Redesigning a minibinder against Csm2

The target is the CRISPR system Cms protein Csm2 from Negativicutes, or possibly one domain of it: MKEARKPAIPDIAAEAERVITSMRVPKRGENDMMILRLKTNQIRKFLTAVNMVTNKIDVWHMKHSESKELPDDLAAEVKYLKVRLAYQAGRDKEKQEKEVRNFIEKADLFARIDAIGRDFNRYQDFAHFVEALVAYHRFYGGKER

The starting design is a 63-residue minibinder: MEELLKRLSELAERAKDMAPVYARPGKKAEEEGNEEGLKNHIEWLEEYLAEKEAAAKEREALQ

Predicted complex (target, then binder):
Amino acid sequence: MKEARKPAIPDIAAEAERVITSMRVPKRGENDMMILRLKTNQIRKFLTAVNMVTNKIDVWHMKHSESKELPDDLAAEVKYLKVRLAYQAGRDKEKQEKEVRNFIEKADLFARIDAIGRDFNRYQDFAHFVEALVAYHRFYGGKER
Amino acid sequence: MEELLKRLSELAERAKDMAPVYARPGKKAEEEGNEEGLKNHIEWLEEYLAEKEAAAKEREALQ
């Protein structure tokens, strides 16, 4: 399977699972136990921002159902998601694990946001990928706190 | 385990296009005996679908 191909829904699920499982690490002092160090609250503002942008895009698309390109204001909000994500990464503790930066890197989130451009379908694929990441994070024992 | 898998199937069907994404952990949980992971996933999915349905109702009100 080519990693550069933009995934359909089943490929999104497989890629999200791969990302989350790649983030598991042995618990210190307990080599048989794997944990997810990233907590959902560390990226909560980003997740909230994605949900808000998705809702705005869905509302817009209900009124423009044949359009494949986002209007300028929504395209700007999509681009701003990178800024929101960078802010969350900047809150990683300097002398501790860099969980948010690791998450961004493993999921390649900056590049994925860039690849959306103004494309409605690519935005939807991105939103579904984020949803799948959250789903698999929960499935593999990820905690809110 | 069987009750959790049945519940997951019901929830995944509500997700339409995303059904394969949300159903996929069921097979993995069954293969690995990971009831805790499956419970976590179901809890998230219940909350997510409720939120998505509320947003859809809100979108309809804005038309």

The site is mostly helical and brings together target residues from I9 to E17, R44 to M62, and H128 to K143. All structures and binding outcomes here are computed rather than measured. The starting design cannot be placed on the target with confidence, and it serves as the running best until a variant beats it. Every substitution is in the binder.

1. Problem: How does R59→A change predicted affinity for the target? Solution: It probably leaves it unchanged. Trimming this helix 3 arginine to a methyl group leaves the binder without a reliable pose, so there are no contacts to compare. R59 stays.

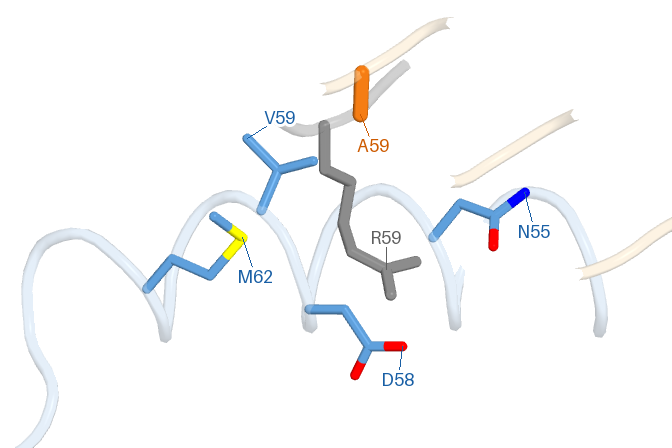
R59→A beside target N55, D58, V59 and M62, with the old side chain in gray, the new one in orange and target residues in blue. Throughout, dashed lines are the polar contacts of just the one model drawn; the text follows the consensus of the predictions, so the two can differ.

2. Problem: Is predicted binding tighter, looser or the same with K28→R? Solution: Tighter. A credible pose emerges, in which R28 on helix 2 forms a salt bridge with target E17 and rests against target F139. Arginine's flat, charged tip can suit both partners, but with no earlier pose to compare, we cannot say that either contact causes the gain. This variant becomes the running best.

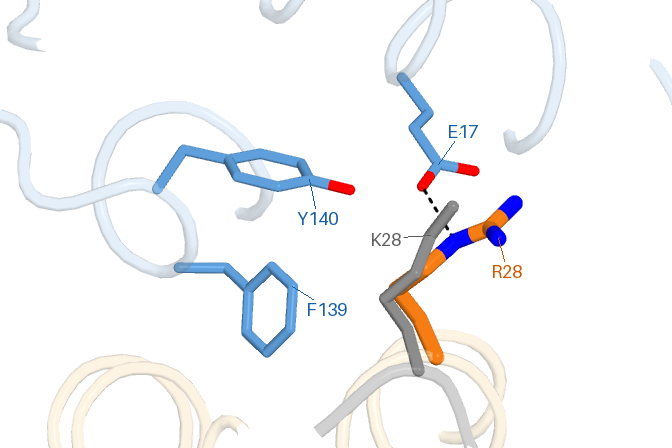
K28→R with target E17, F139 and Y140.

3. Problem: Which way does predicted affinity move with P25→I? Solution: Upward, by a large margin. The helix 2 proline already touches target Y136 and F139, and isoleucine extends that contact to A135. Binder M18 also gains target E131 and A132, and binder N34 reaches F139, although binder R24 stops leaning on Y136. The branched side chain probably fills this hydrophobic patch better, and restoring a backbone NH may steady the helix. I25 is carried forward.

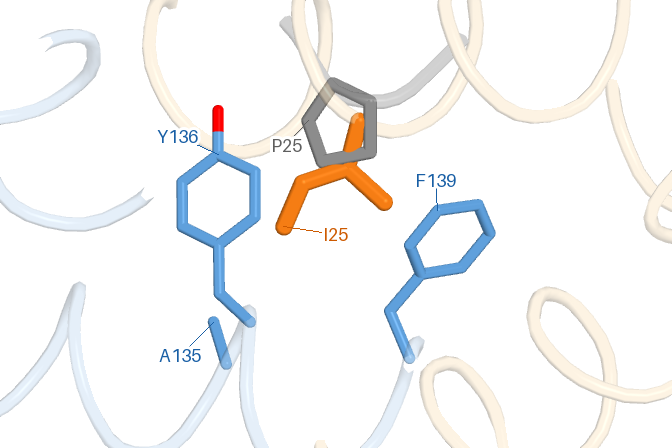
P25→I with target A135, Y136 and F139.

4. Problem: What does E43→W do to predicted affinity? Solution: It probably lowers it. The helix 3 glutamate has no lasting target contact, and tryptophan only grazes target R138. Binder Y22 gains a hydrogen bond to target E131, but binder Y48 loses its contact with target L47 and its hydrogen bond to N51. The large ring seems to unsettle the interface while burying little. E43 stays.

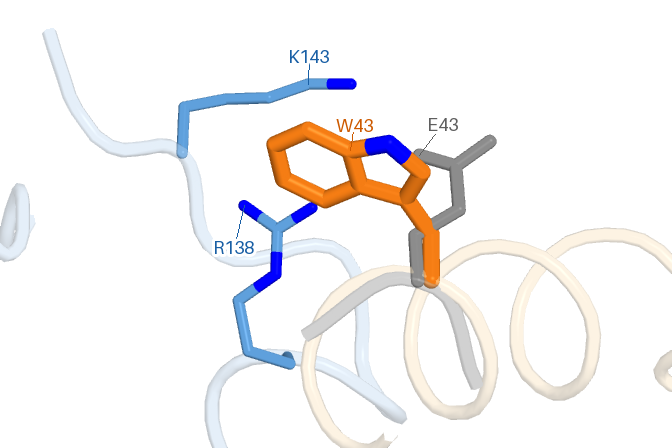
E43→W with target R138 and K143.

5. Problem: What is the predicted verdict on G37→S: tighter, looser or the same? Solution: Looser. Glycine in helix 3 just brushes target R138 and F139, whereas serine presses on F139. New hydrogen bonds link binder Y22 to target E131 and binder H41 to the backbone of target A135. However, binder N34 leaves F139, and binder Y48 again loses target L47 and N51. Even a small side chain may crowd this spot, so G37 stays.

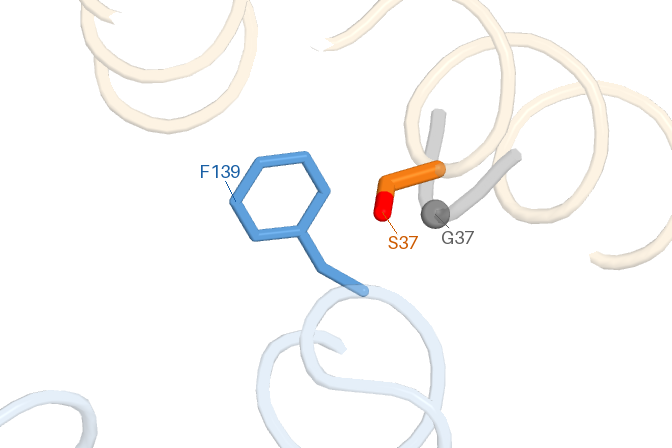
G37→S with target F139.

6. Problem: In which direction does E32→L move predicted affinity? Solution: Nowhere; it stays put. The helix 2 glutamate skims target F139 and Y140. Leucine sits more firmly on F139, and binder N40 picks up target R138, yet the extra contact brings no clear benefit. E32 is retained.

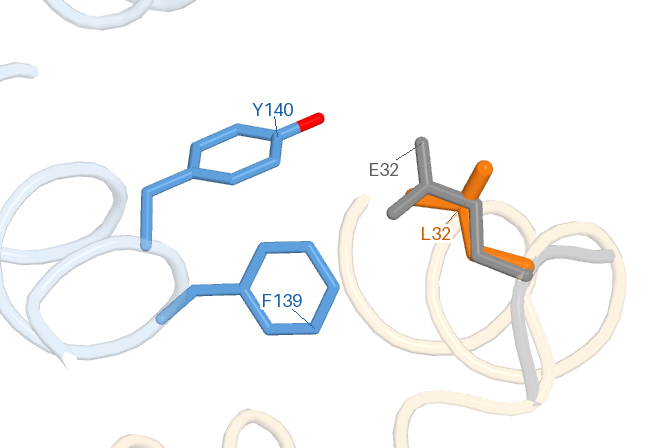
E32→L with target F139 and Y140.

7. Problem: How does L38→Y change predicted affinity? Solution: It probably lowers it. Both side chains make only glancing contact with target F139 from helix 3, so the contacts do not explain the drop. Leucine remains.

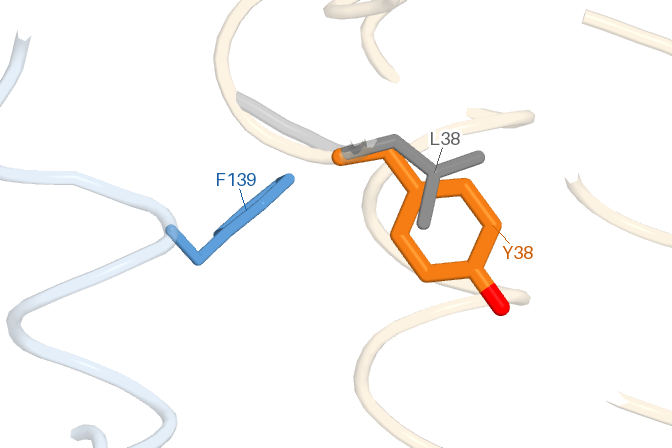
L38→Y with target F139.

8. Problem: Does H41→F make predicted binding tighter, looser or the same? Solution: Tighter. Histidine on helix 3 lies against target A135 and F139. Phenylalanine keeps both and adds R138, while binder E32 gains a hydrogen bond to target Y140. A larger, nonpolar ring plausibly suits a surface made of a methyl group, an aromatic ring and an arginine's hydrocarbon stem. F41 joins the running best.

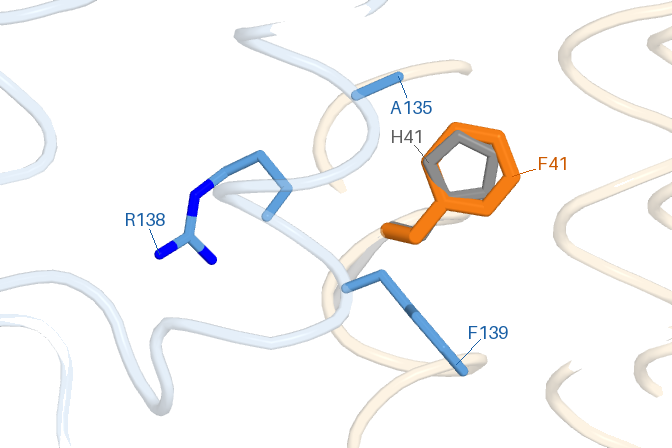
H41→F with target A135, R138 and F139.

9. Problem: Where does predicted affinity go with N34→Y? Solution: Downward. This loop position touches target F139 with either residue, so the ring finds no new partner. Meanwhile, binder E32 loses its hydrogen bond to target Y140, and binder R59 no longer rests on target N55. The loop may accommodate compact asparagine more easily, and N34 stays.

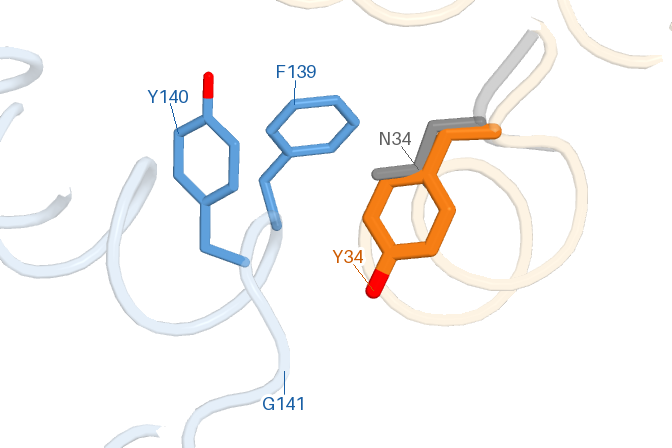
N34→Y with target F139, Y140 and G141.

10. Problem: What effect does P20→F have on predicted affinity? Solution: Probably none. Proline, early in helix 2, touches target I9, and phenylalanine spreads onto P10 and A13 as well. Covering more of this nonpolar surface does not appear to pay, so P20 is kept.

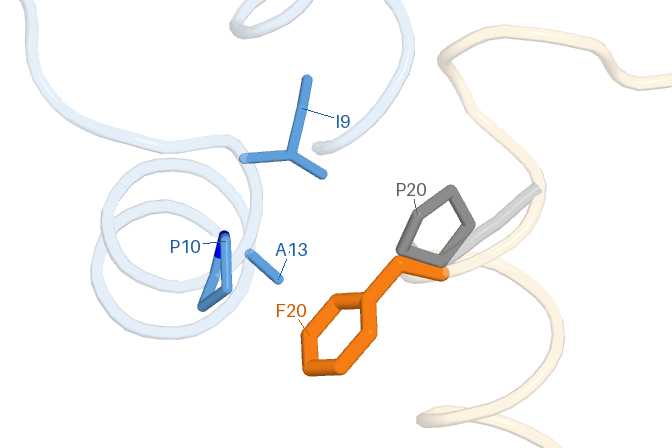
P20→F with target I9, P10 and A13.

11. Problem: Tighter, looser or the same: what is predicted for I25→M? Solution: Looser. Methionine meets the same target residues as isoleucine, A135, Y136 and F139, but neighbouring binder V21 loses target A132. Hydrophobicity alone seems insufficient here, and the compact, branched shape probably fits better than a long, flexible one. I25 stays.

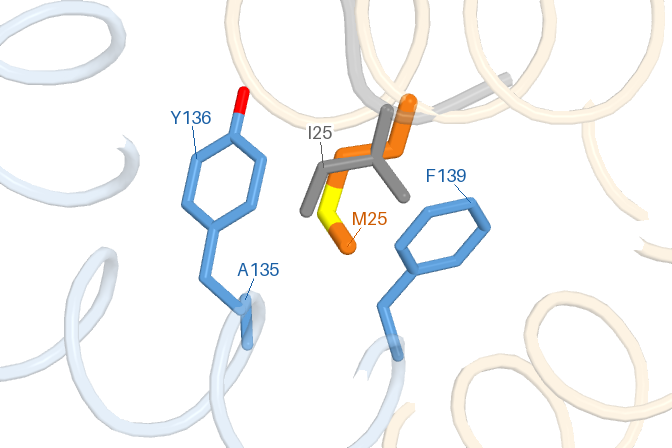
I25→M with target A135, Y136 and F139.

12. Problem: Which way does E47→T shift predicted affinity? Solution: It stays put. The helix 3 glutamate only grazes target R44, and threonine has no persistent partner. Despite their opposite charges, the original pair apparently contributes little. The running best keeps E47.

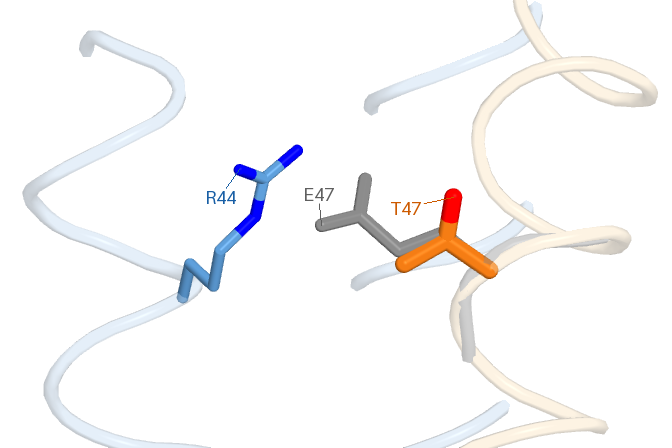
E47→T with target R44.

13. Problem: How does R24→K alter predicted affinity? Solution: It probably leaves it unchanged. Arginine on helix 2 lies over target A13 and A14, forms a salt bridge with E17 and hydrogen-bonds to Y136. Lysine keeps only A13 and pairs with target D11 instead, while binder E32 loses its bond to target Y140. The new salt bridge may offset the losses. R24 remains.

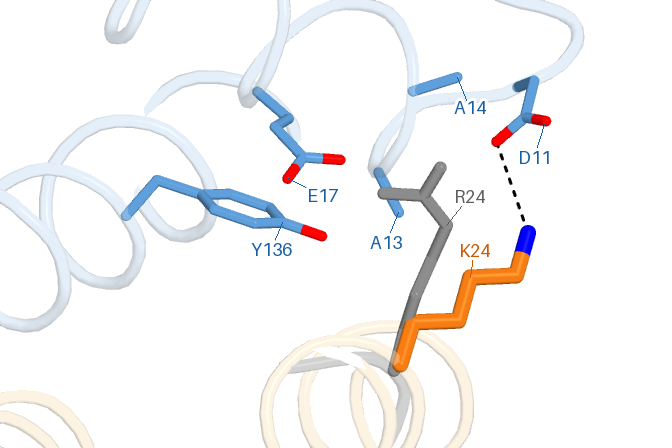
R24→K with target D11, A13, A14, E17 and Y136.

14. Problem: Is binding predicted to be tighter, looser or the same with R28→K? Solution: The same. Lysine preserves the salt bridge with target E17 and the contact with F139, though the bond from binder E32 to target Y140 disappears. This reverses the substitution from variant 2, suggesting that arginine matters less once I25 and F41 are present. R28 is kept.

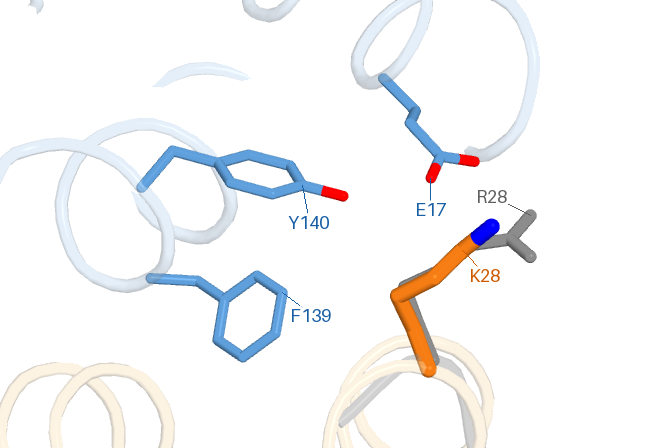
R28→K with target E17, F139 and Y140.

15. Problem: In which direction does predicted affinity move with M18→Y? Solution: Downward. Methionine on helix 2 nestles against target H128, E131 and A132, and tyrosine loses A132. Binder D17 also parts from target H128, and binder Y22 from target A135. The rigid ring may hold this stretch away from a surface that flexible methionine can follow. M18 stays.

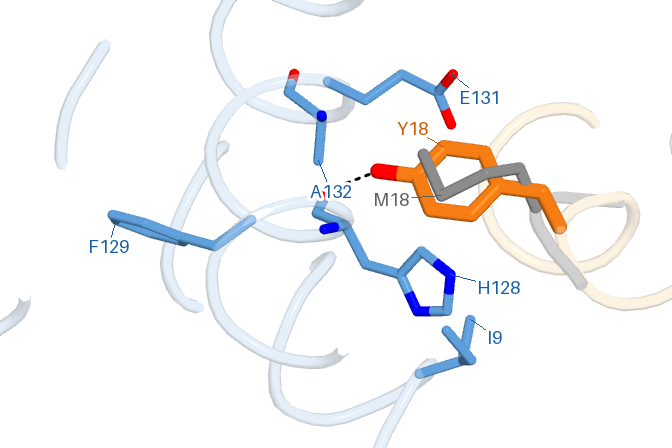
M18→Y with target I9, H128, F129, E131 and A132.

16. Problem: What does Q63→M do to predicted affinity? Solution: Probably nothing. The binder's last residue touches target M62 either way. A chain end is likely too exposed and mobile to profit from a more hydrophobic side chain. Q63 remains.

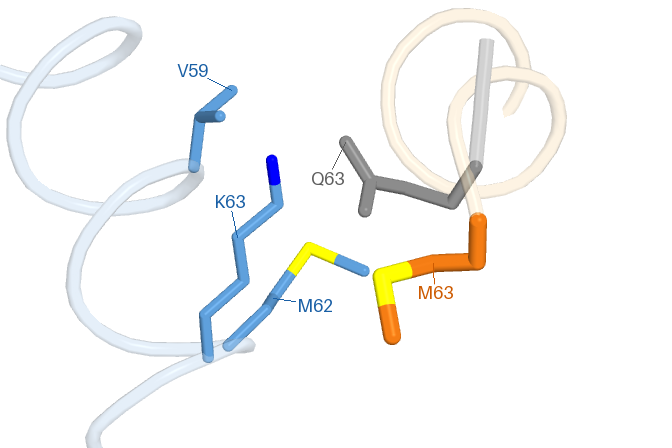
Q63→M with target V59, M62 and K63.

17. Problem: What is the predicted verdict on D17→Q: tighter, looser or the same? Solution: The same. In the loop before helix 2, both residues lean on target H128, so the negative charge appears dispensable. The binder keeps D17.

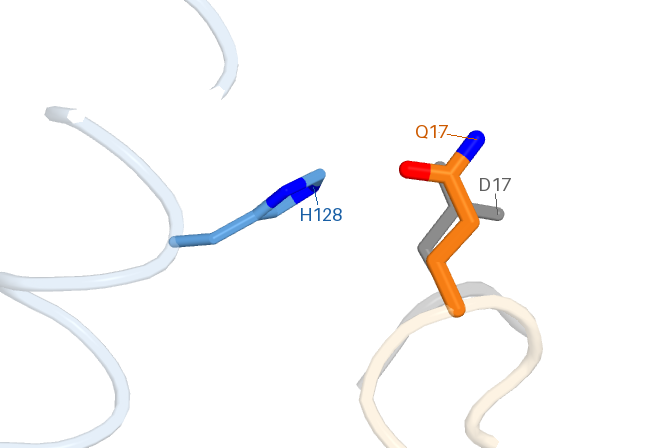
D17→Q with target H128.

18. Problem: Which way does predicted affinity move with R28→E? Solution: Nowhere. The salt bridge gives way to a like charge near target E17, but glutamate keeps the contact with target F139, lies against Y136 and hydrogen-bonds to it. Those contacts may compensate, or the salt bridge may be worth little in this design. R28 is retained.

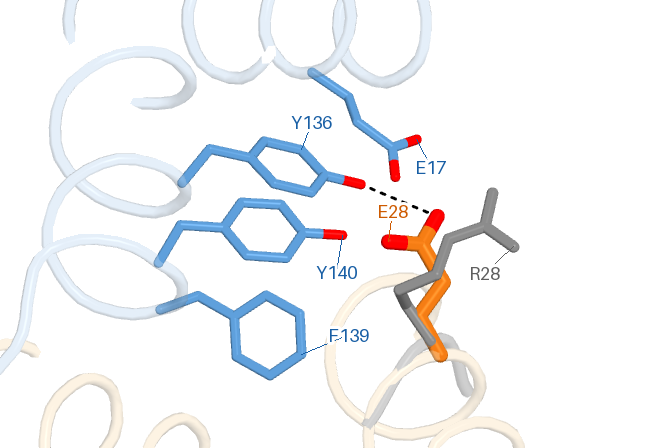
R28→E with target E17, Y136, F139 and Y140.

19. Problem: How does R59→T change predicted affinity? Solution: It probably leaves it unchanged. Arginine, near the end of helix 3, hydrogen-bonds to target N55 and runs along N55, D58 and V59. Threonine reaches only V59, and binder E32 loses its bond to target Y140. These outlying contacts seem to add little. R59 stays.

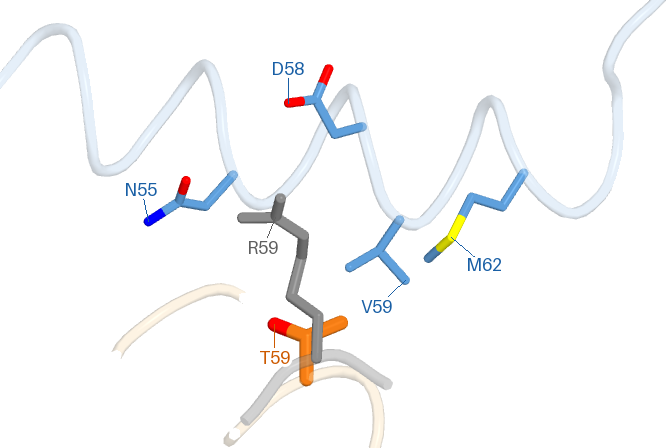
R59→T with target N55, D58, V59 and M62.

The best design overall is variant 8, carrying P25→I + K28→R + H41→F. It is predicted to bind far better than the start, with a confidently modelled interface.

Its sequence is: MEELLKRLSELAERAKDMAPVYARIGKRAEEEGNEEGLKNFIEWLEEYLAEKEAAAKEREALQ

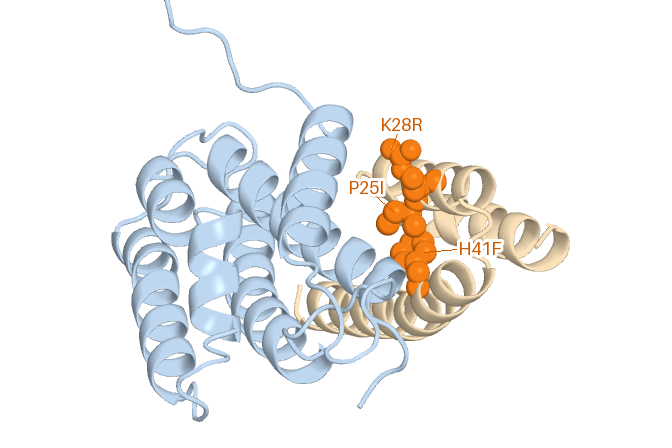
The final complex, with the target in pale blue, the binder in pale orange and side chains that differ from the start as orange spheres.

What does this target want from a binder? The predictions favor well-fitted nonpolar side chains on the target helix running from H128 to F139, especially around A135 and F139. That means branched isoleucine at binder position 25, phenylalanine at 41 and flexible methionine at 18. Binder V21, Y22, W44, Y48 and K52 also contact this helix in the model, although no variant tests them directly.

The predictions are more forgiving of charge. Arginine at binder position 28 helps a pose emerge, but lysine and glutamate do about as well in the improved design, and position 24 accepts arginine or lysine. The substitutions tried at binder positions 17, 20, 32, 47, 59 and 63 make little difference.

Finally, the predictions favor keeping glycine at binder position 37 and avoiding methionine at 25, tyrosine at 18, 34 or 38, and tryptophan at 43. Extra bulk appears useful only where it fits the central hydrophobic patch without displacing its neighbours.